# Mutating a nanobody against a Litoribacter N-acetyltransferase

The target is an N-acetyltransferase from Litoribacter, possibly a single domain of it: MEAITFKRNLDQSNSSIVAVEQEKEVGRIEFSLQSSKLTINHTEVSPEKRGGELAKTLVFKTKELSEEKNIGIESNCPYAKKVLQKEKE

The starting nanobody, numbered sequentially along its chain, is: QVQLVQSGGGLVQAGGSLRLSCAASVRISNSYDVGWYRQAPGKQRELVADIDSNGRTDYADSGKGRFTISRDNAKNTVYLQMNRLKPEDTAVYYCHAVNAFGGNIEAWGQGTQVTVSS

Here is the predicted structure of the unmutated complex.
């Protein structure tokens, strides 16, 4: 049972959530954490995870983090920006 | 790198239909989310419909029930079928592709005018 695990690396402007499968990084989302907002800067998944849900999952996990911290979320990454726009009702 | 070429559009009376096409220079299935946006004069560009890399579709309220996005993987083409058009649908329509899996890669089509007369 190889599950993908997600690790948070929180370091202000140099933060990330990385997806790990069988001890290999298979995806990551990079962002800045500030007192009032989280800004996504990059989203990437390995070629073998294309056609799946991993990239979208990384964006959602980052949104969850912003909700936990009670701060806004925005994105400089075009993919994540689109995903976040679609989540607005 | 990715080039999107649009076709379709034009002038149509209210209640009519149009089909917009967006042909990609590279394979878009499994790698790109493709959406249709529109921009009316003096307004911000807004998302109308989206089809993700897995084929899942999503629609803005303004076109829900009237617009259908679809993808023909063999032709590397995405379509927007617009039915029961209203004058408020008048805008320049753009297709947009974004890579779901890496880099900050995106591309925009050249735009096509849709004009709905009352």
């Amino acid at each position: 049972m190889e599950a993908i695990t997600f690790k948070r690396n929180l370091d202000q402007s140099n933060s990330s959530i990385v997806a790990v499968e069988q001890e290999k990084e298979v995806g990551r989302i990079e962002f800045s954490l500030q007192s009032s907002k989280l800004t996504i800067n990059h989203t990437e998944v390995s070629p073998e995870k294309r056609g799946g849900e991993l990239a979208k999952t990384l964006v959602f996990k980052t949104k969850e983090l912003s909700e936990e911290k009670n701060i806004g979320i925005e994105s400089n990454c075009p993919y994540a920006k689109k995903v976040l726009q679609k989540e607005k009702e | 790198q990715v080039q999107l070429v649009q076709s379709g559009g034009g002038l149509v009376q209210a209640g009519g239909s149009l089909r917009l096409s967006c042909a990609a220079s590279v394979r878009i299935s499994n790698s790109y989310d493709v959406g249709w946006y529109r921009q009316a004069p003096g307004k911000q560009r807004e998302l109308v419909a989206d089809i993700d890399s897995n084929g899942r579709t999503d629609y803005a309220d303004s076109g829900k029930g009237r617009f259908t996005i679809s993808r023909d993987n063999a032709k590397n083409t995405v379509y927007l079928q617009m039915n029961r058009l209203k004058p408020e649908d008048t805008a320049v329509y753009y297709c947009h592709a974004v890579n779901a899996f890496g880099g900050n890669i995106e591309a925009w089509g050249q735009g096509t005018q849709v004009t709905v007369s009352s």

Nothing here is measured; all structures and binding effects are computational predictions.

## Round 1: D58L

The interaction with the target is predicted to suffer with D58L. In the starting design, our first reference, D58 of CDR2 lies against the target's K86, whereas the variant cannot be placed reliably. An acid probably makes a better neighbor for this lysine than leucine does.

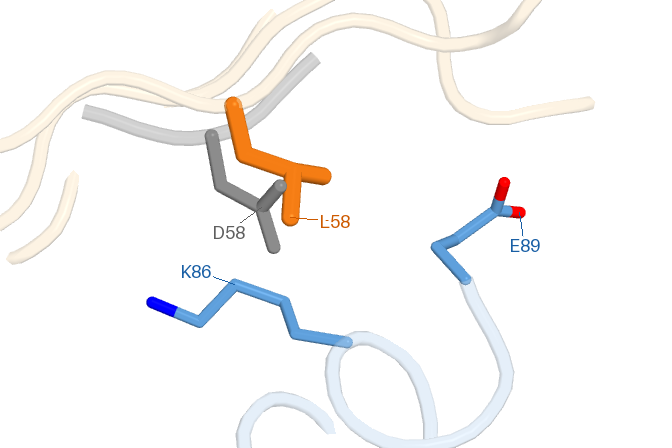
D58L near the target's K86 and E89, with the old side chain gray, the new one orange and target residues blue. Throughout, dashed lines are the polar contacts of just the one model drawn; the description keeps to bonds found in a majority of the models.

## Round 2: V98L

The V98L interface is likely worse than that of the reference. V98 in CDR3 nestles against the target's helical residues P78, Y79 and K82, and with leucine the binding mode becomes uncertain. Both side chains are hydrophobic, so I suspect the longer one simply fits badly.

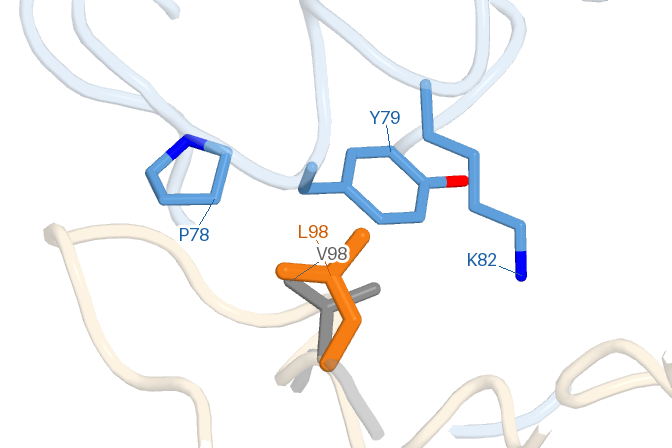
V98L with the target's P78, Y79 and K82.

## Round 3: F101L

The predicted verdict on F101L is a gain. This CDR3 residue keeps its backbone hydrogen bond to the target's strand residue V45 and its packing against V45 and R50. Leucine also reaches the target's P47, and the binder's N30 now rests against R50. A smaller, nonpolar side chain may settle more easily against this loop. F101L becomes the reference.

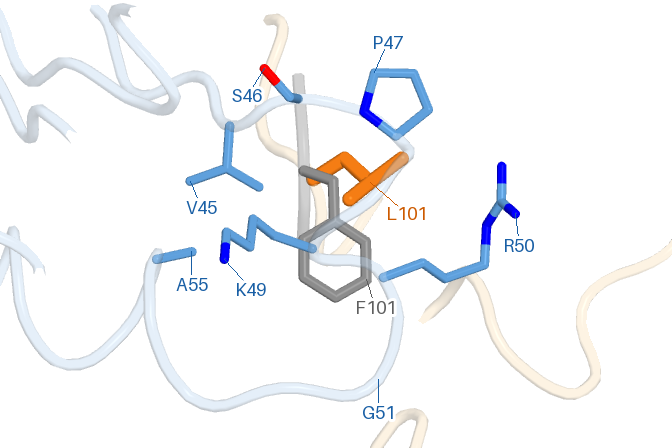
F101L with the target's V45, P47, R50 and nearby residues.

## Round 4: S31W

Modelled binding suffers with S31W, which is dropped. Like serine, tryptophan at this CDR1 position only grazes the target's R50, and the binder's N30 loses its packing there. The binder's D50 gains contact with target K86, and its D52 a salt bridge to target K56, but these evidently do not compensate.

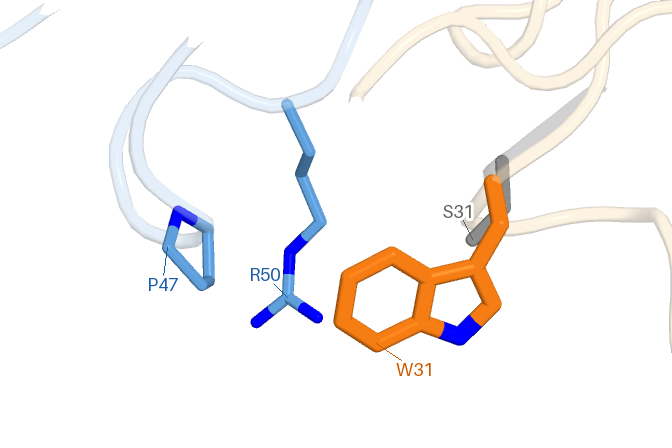
S31W beside the target's P47 and R50.

## Round 5: D50A

D50A is expected to bind far worse than the reference. The binder's D50, in CDR2, forms salt bridges with both K82 and K86, a helical turn apart on the target. Alanine can make neither, and no dependable pose remains, suggesting that this acid anchors the complex.

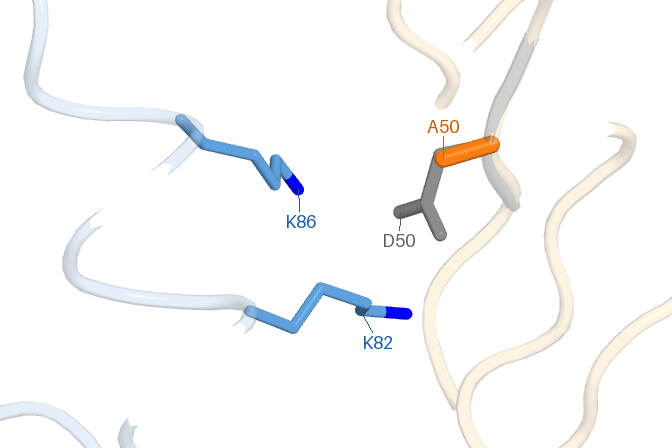
D50A laid onto the earlier design's pose, with the target's K82 and K86.

## Round 6: E106L

For E106L, the prediction is a large loss. E106 in CDR3 leans on the target's P78, and the variant has no well-defined placement. Leucine ought to tolerate a proline neighbor, so this contact does not explain the result.

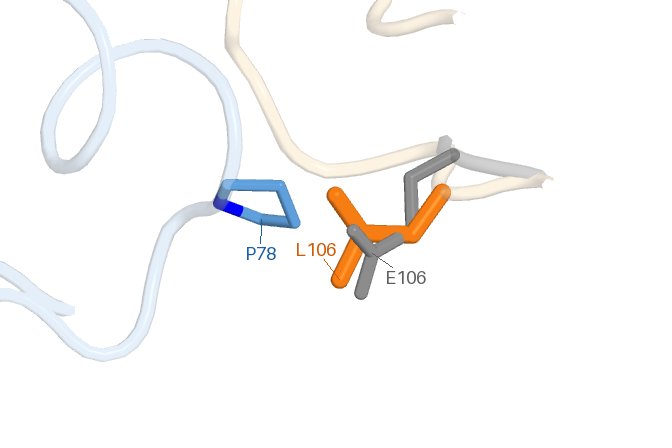
E106L laid onto the earlier design's pose, with the target's P78.

## Round 7: L101Q

The computed interaction weakens with L101Q. Leucine hydrogen-bonds through its backbone to the target's V45 and packs against V45, P47 and R50; glutamine leaves the docking in doubt. A polar amide is presumably a poor substitute against these largely nonpolar surfaces.

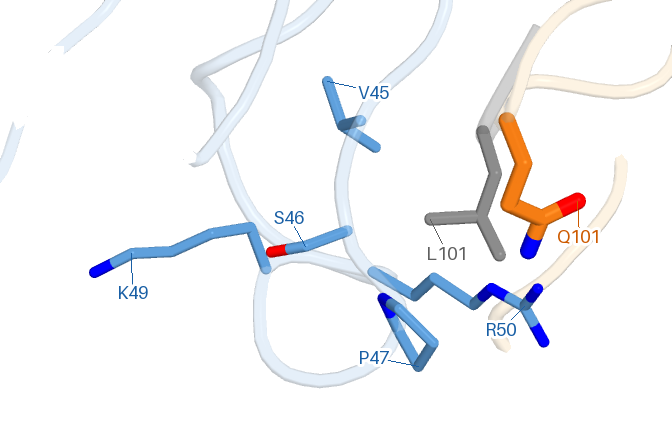
L101Q with the target's V45, P47, R50 and their neighbors.

## Round 8: N54H

The N54H interface is likely worse than that of the reference. N54 in CDR2 touches the target's G51 and hydrogen-bonds to its backbone. Histidine keeps the touch but loses the bond, perhaps because its ring cannot reproduce the amide's geometry.

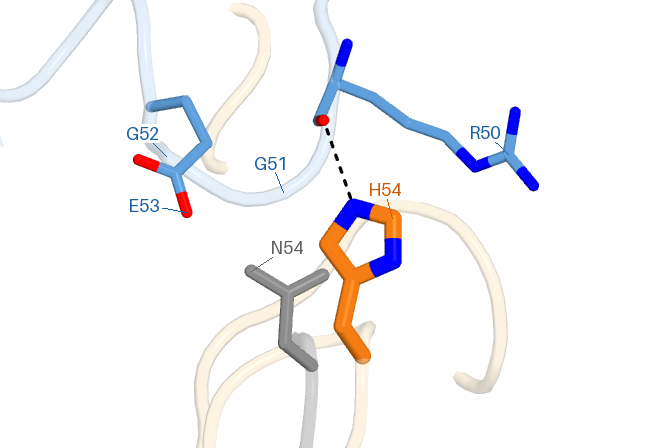
N54H beside the target's R50, G51, G52 and E53.

## Round 9: R56K

R56K comes out about neutral in the prediction, so the reference stands. The binder's R56, in CDR2, forms a salt bridge with the target's E53 but also sits near the like charge of the target's K56. Lysine makes no persistent contact, so an attraction and a repulsion may be disappearing together.

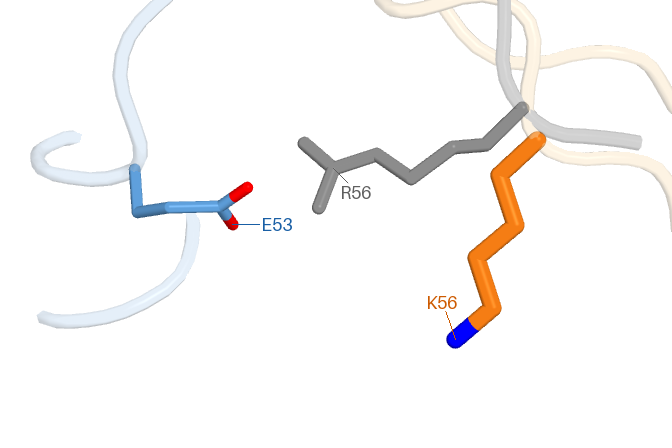
R56K with the target's E53.

## Round 10: G103L

Binding is predicted to suffer with G103L. G103 in CDR3 makes a backbone-to-backbone hydrogen bond with the target's strand residue T43, and the variant finds no convincing pose. Such a close approach may leave little room for leucine, or require glycine's flexibility.

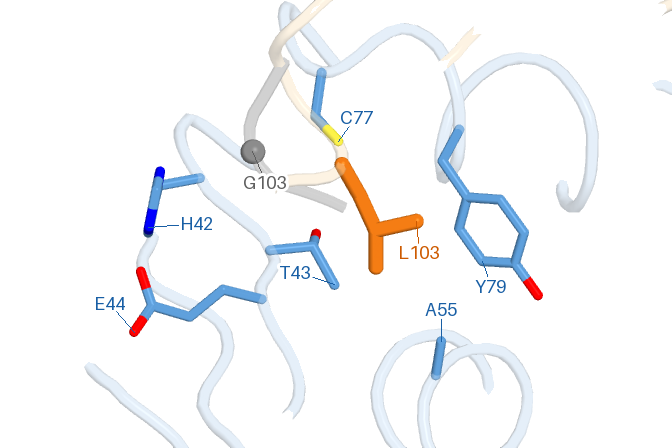
G103L with the target's H42, T43, E44, Y79 and nearby residues.

## Round 11: N104L

The N104L interface is likely far worse than that of the reference. N104 in CDR3 hydrogen-bonds to the backbone of the target's N41 and packs against C77 and P78. Leucine is similar in size but cannot make that bond, and the model no longer settles on a complex.

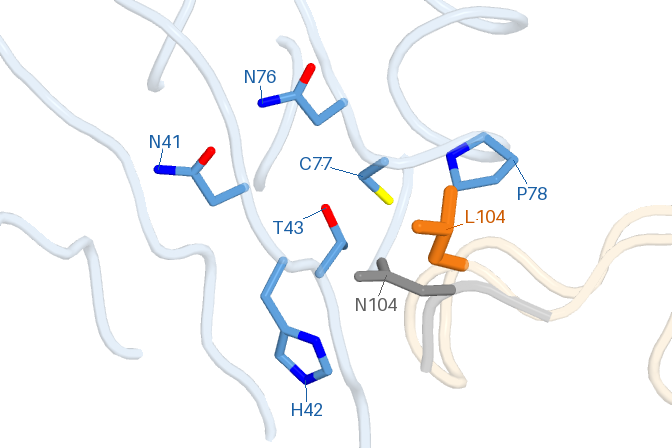
N104L laid onto the earlier design's pose, with target residues including N41, C77 and P78.

## Round 12: N104T

The computed verdict on N104T is a large loss. Threonine can hydrogen-bond, but it is shorter and branched, and the pose is again unreliable. Taken with leucine, this suggests that reaching the target's N41 backbone takes both asparagine's length and its polar tip.

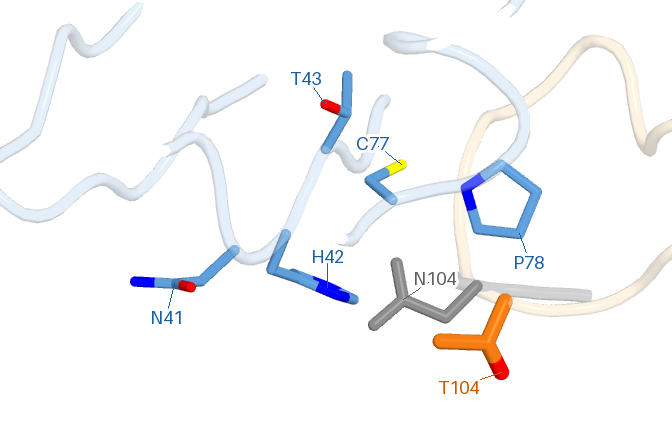
N104T with the target's N41, H42, T43, C77 and P78.

## Round 13: E106R

The predicted interaction suffers badly with E106R. Glutamate's contact with the target's P78 gives way to an uncertain binding mode. Since leucine and arginine both remove the negative charge, that charge may matter on this lysine-rich face or within the nanobody, though no salt bridge to the target confirms it.

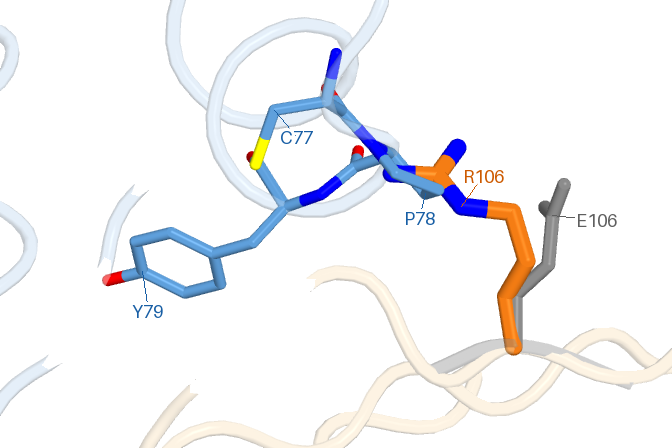
E106R laid onto the earlier design's pose, with the target's C77, P78 and Y79.

## Round 14: D52E

D52E is expected to bind far better than the reference. The binder's D52, in CDR2, has no lasting target contact in that design, whereas glutamate forms salt bridges with the target's K56 and K86. The extra methylene seems to bring both lysines within reach, outweighing the nearby like charge of target E53.

The binder's D50 also gains packing against K86, and its N54 trades the hydrogen bond to the target's G51 backbone for one to E53. The new reference carries F101L and D52E.

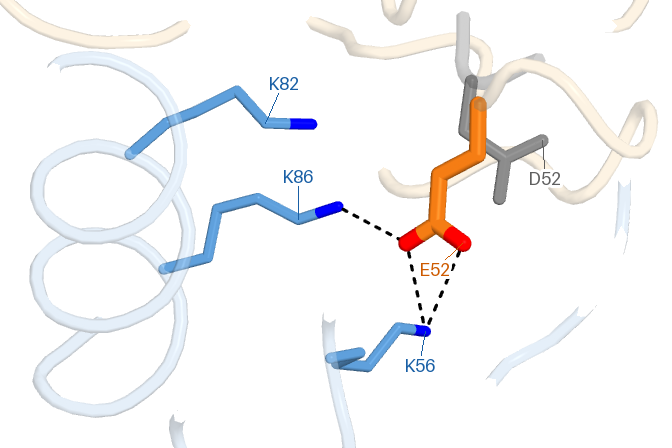
D52E with the target's K56, K82 and K86.

## Round 15: G102N

For G102N, the prediction is a large gain. Glycine at this CDR3 position only brushes the target's T43 and E44, and asparagine only brushes H42 and T43, so direct contact explains little.

The additions lie elsewhere in the binder: G103 gains a further hydrogen bond to the target's T43, framework residue Y37 hydrogen-bonds to target Q85, and D50 packs against target K82. My inference is that asparagine steadies CDR3 in a shape that seats the whole nanobody better. G102N joins the reference.

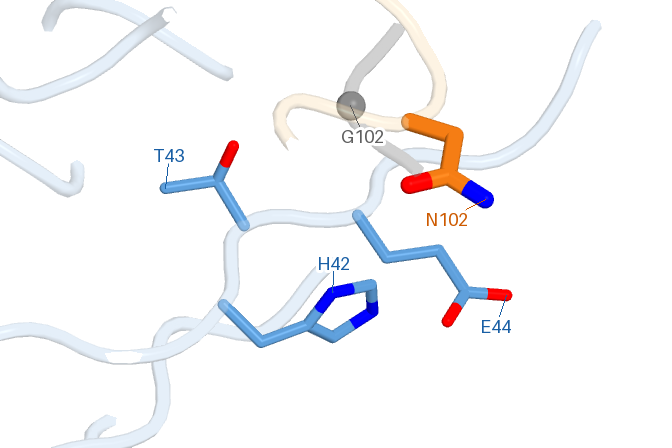
G102N beside the target's H42, T43 and E44.

## Round 16: Y59F

Modelled binding is essentially unaffected by Y59F, which is not kept. Neither aromatic residue at this CDR2 position holds a contact with the target, so the hydroxyl probably contributes little.

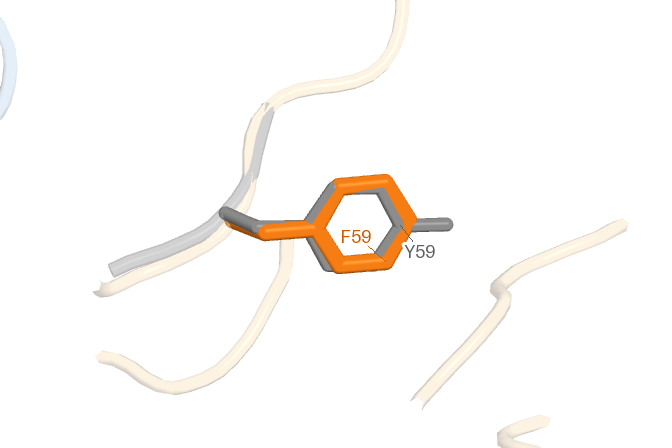
Y59F, with no target residue close enough to be drawn.

## Round 17: L101E

The L101E interface is likely far worse than that of the reference. Glutamate keeps the backbone bond to the target's V45 and the packing against V45 and R50, and even adds a hydrogen bond to the G51 backbone, while the binder's Y37 loses its bond to target Q85. No salt bridge forms with R50. Partly burying a charge probably costs more than the new bond returns, consistent with glutamine also faring worse than leucine.

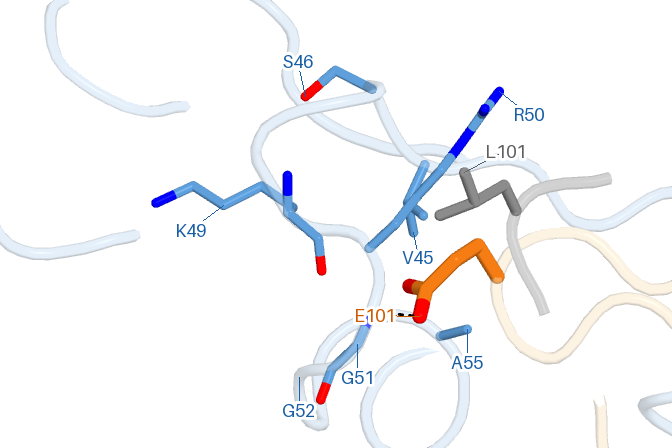
L101E with the target's V45, R50, G51 and surrounding residues.

## What this target wants from a binder

The best design carries F101L, D52E and G102N. It is predicted to bind far better than the start, with a confidently modelled interface.

Its sequence is: QVQLVQSGGGLVQAGGSLRLSCAASVRISNSYDVGWYRQAPGKQRELVADIESNGRTDYADSGKGRFTISRDNAKNTVYLQMNRLKPEDTAVYYCHAVNALNGNIEAWGQGTQVTVSS

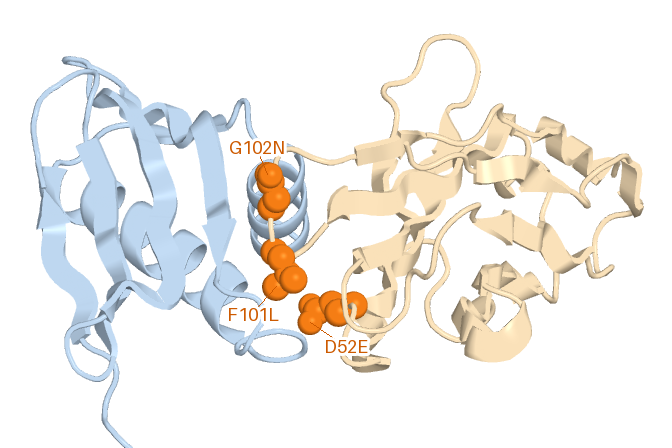
The final complex, with the target pale blue, the binder pale orange and side chains that differ from the start as orange spheres.

The predictions favor binder acids facing the target's helical lysines: D50 paired with K82 and K86, the longer E52 reaching K56 and K86, and D58 alongside K86. The binder's D33 also pairs with K82, although no round tests it. At binder position 54, asparagine is preferred to histidine for hydrogen bonding near the target's G51 and E53.

In CDR3, they favor backbone hydrogen bonds to the target's T43 and V45, with glycine at 103, asparagine at 102 and 104, and a nonpolar leucine at 101. Against the target's P78, they favor the compact V98 and the acidic E106.

The changes to avoid, on these predictions, are removing the binder's acids at 50, 58 or 106, replacing N104, putting a polar or charged side chain at 101, and adding bulk at 31, 98 or 103. Conservative swaps at binder positions 56 and 59 appear to matter little.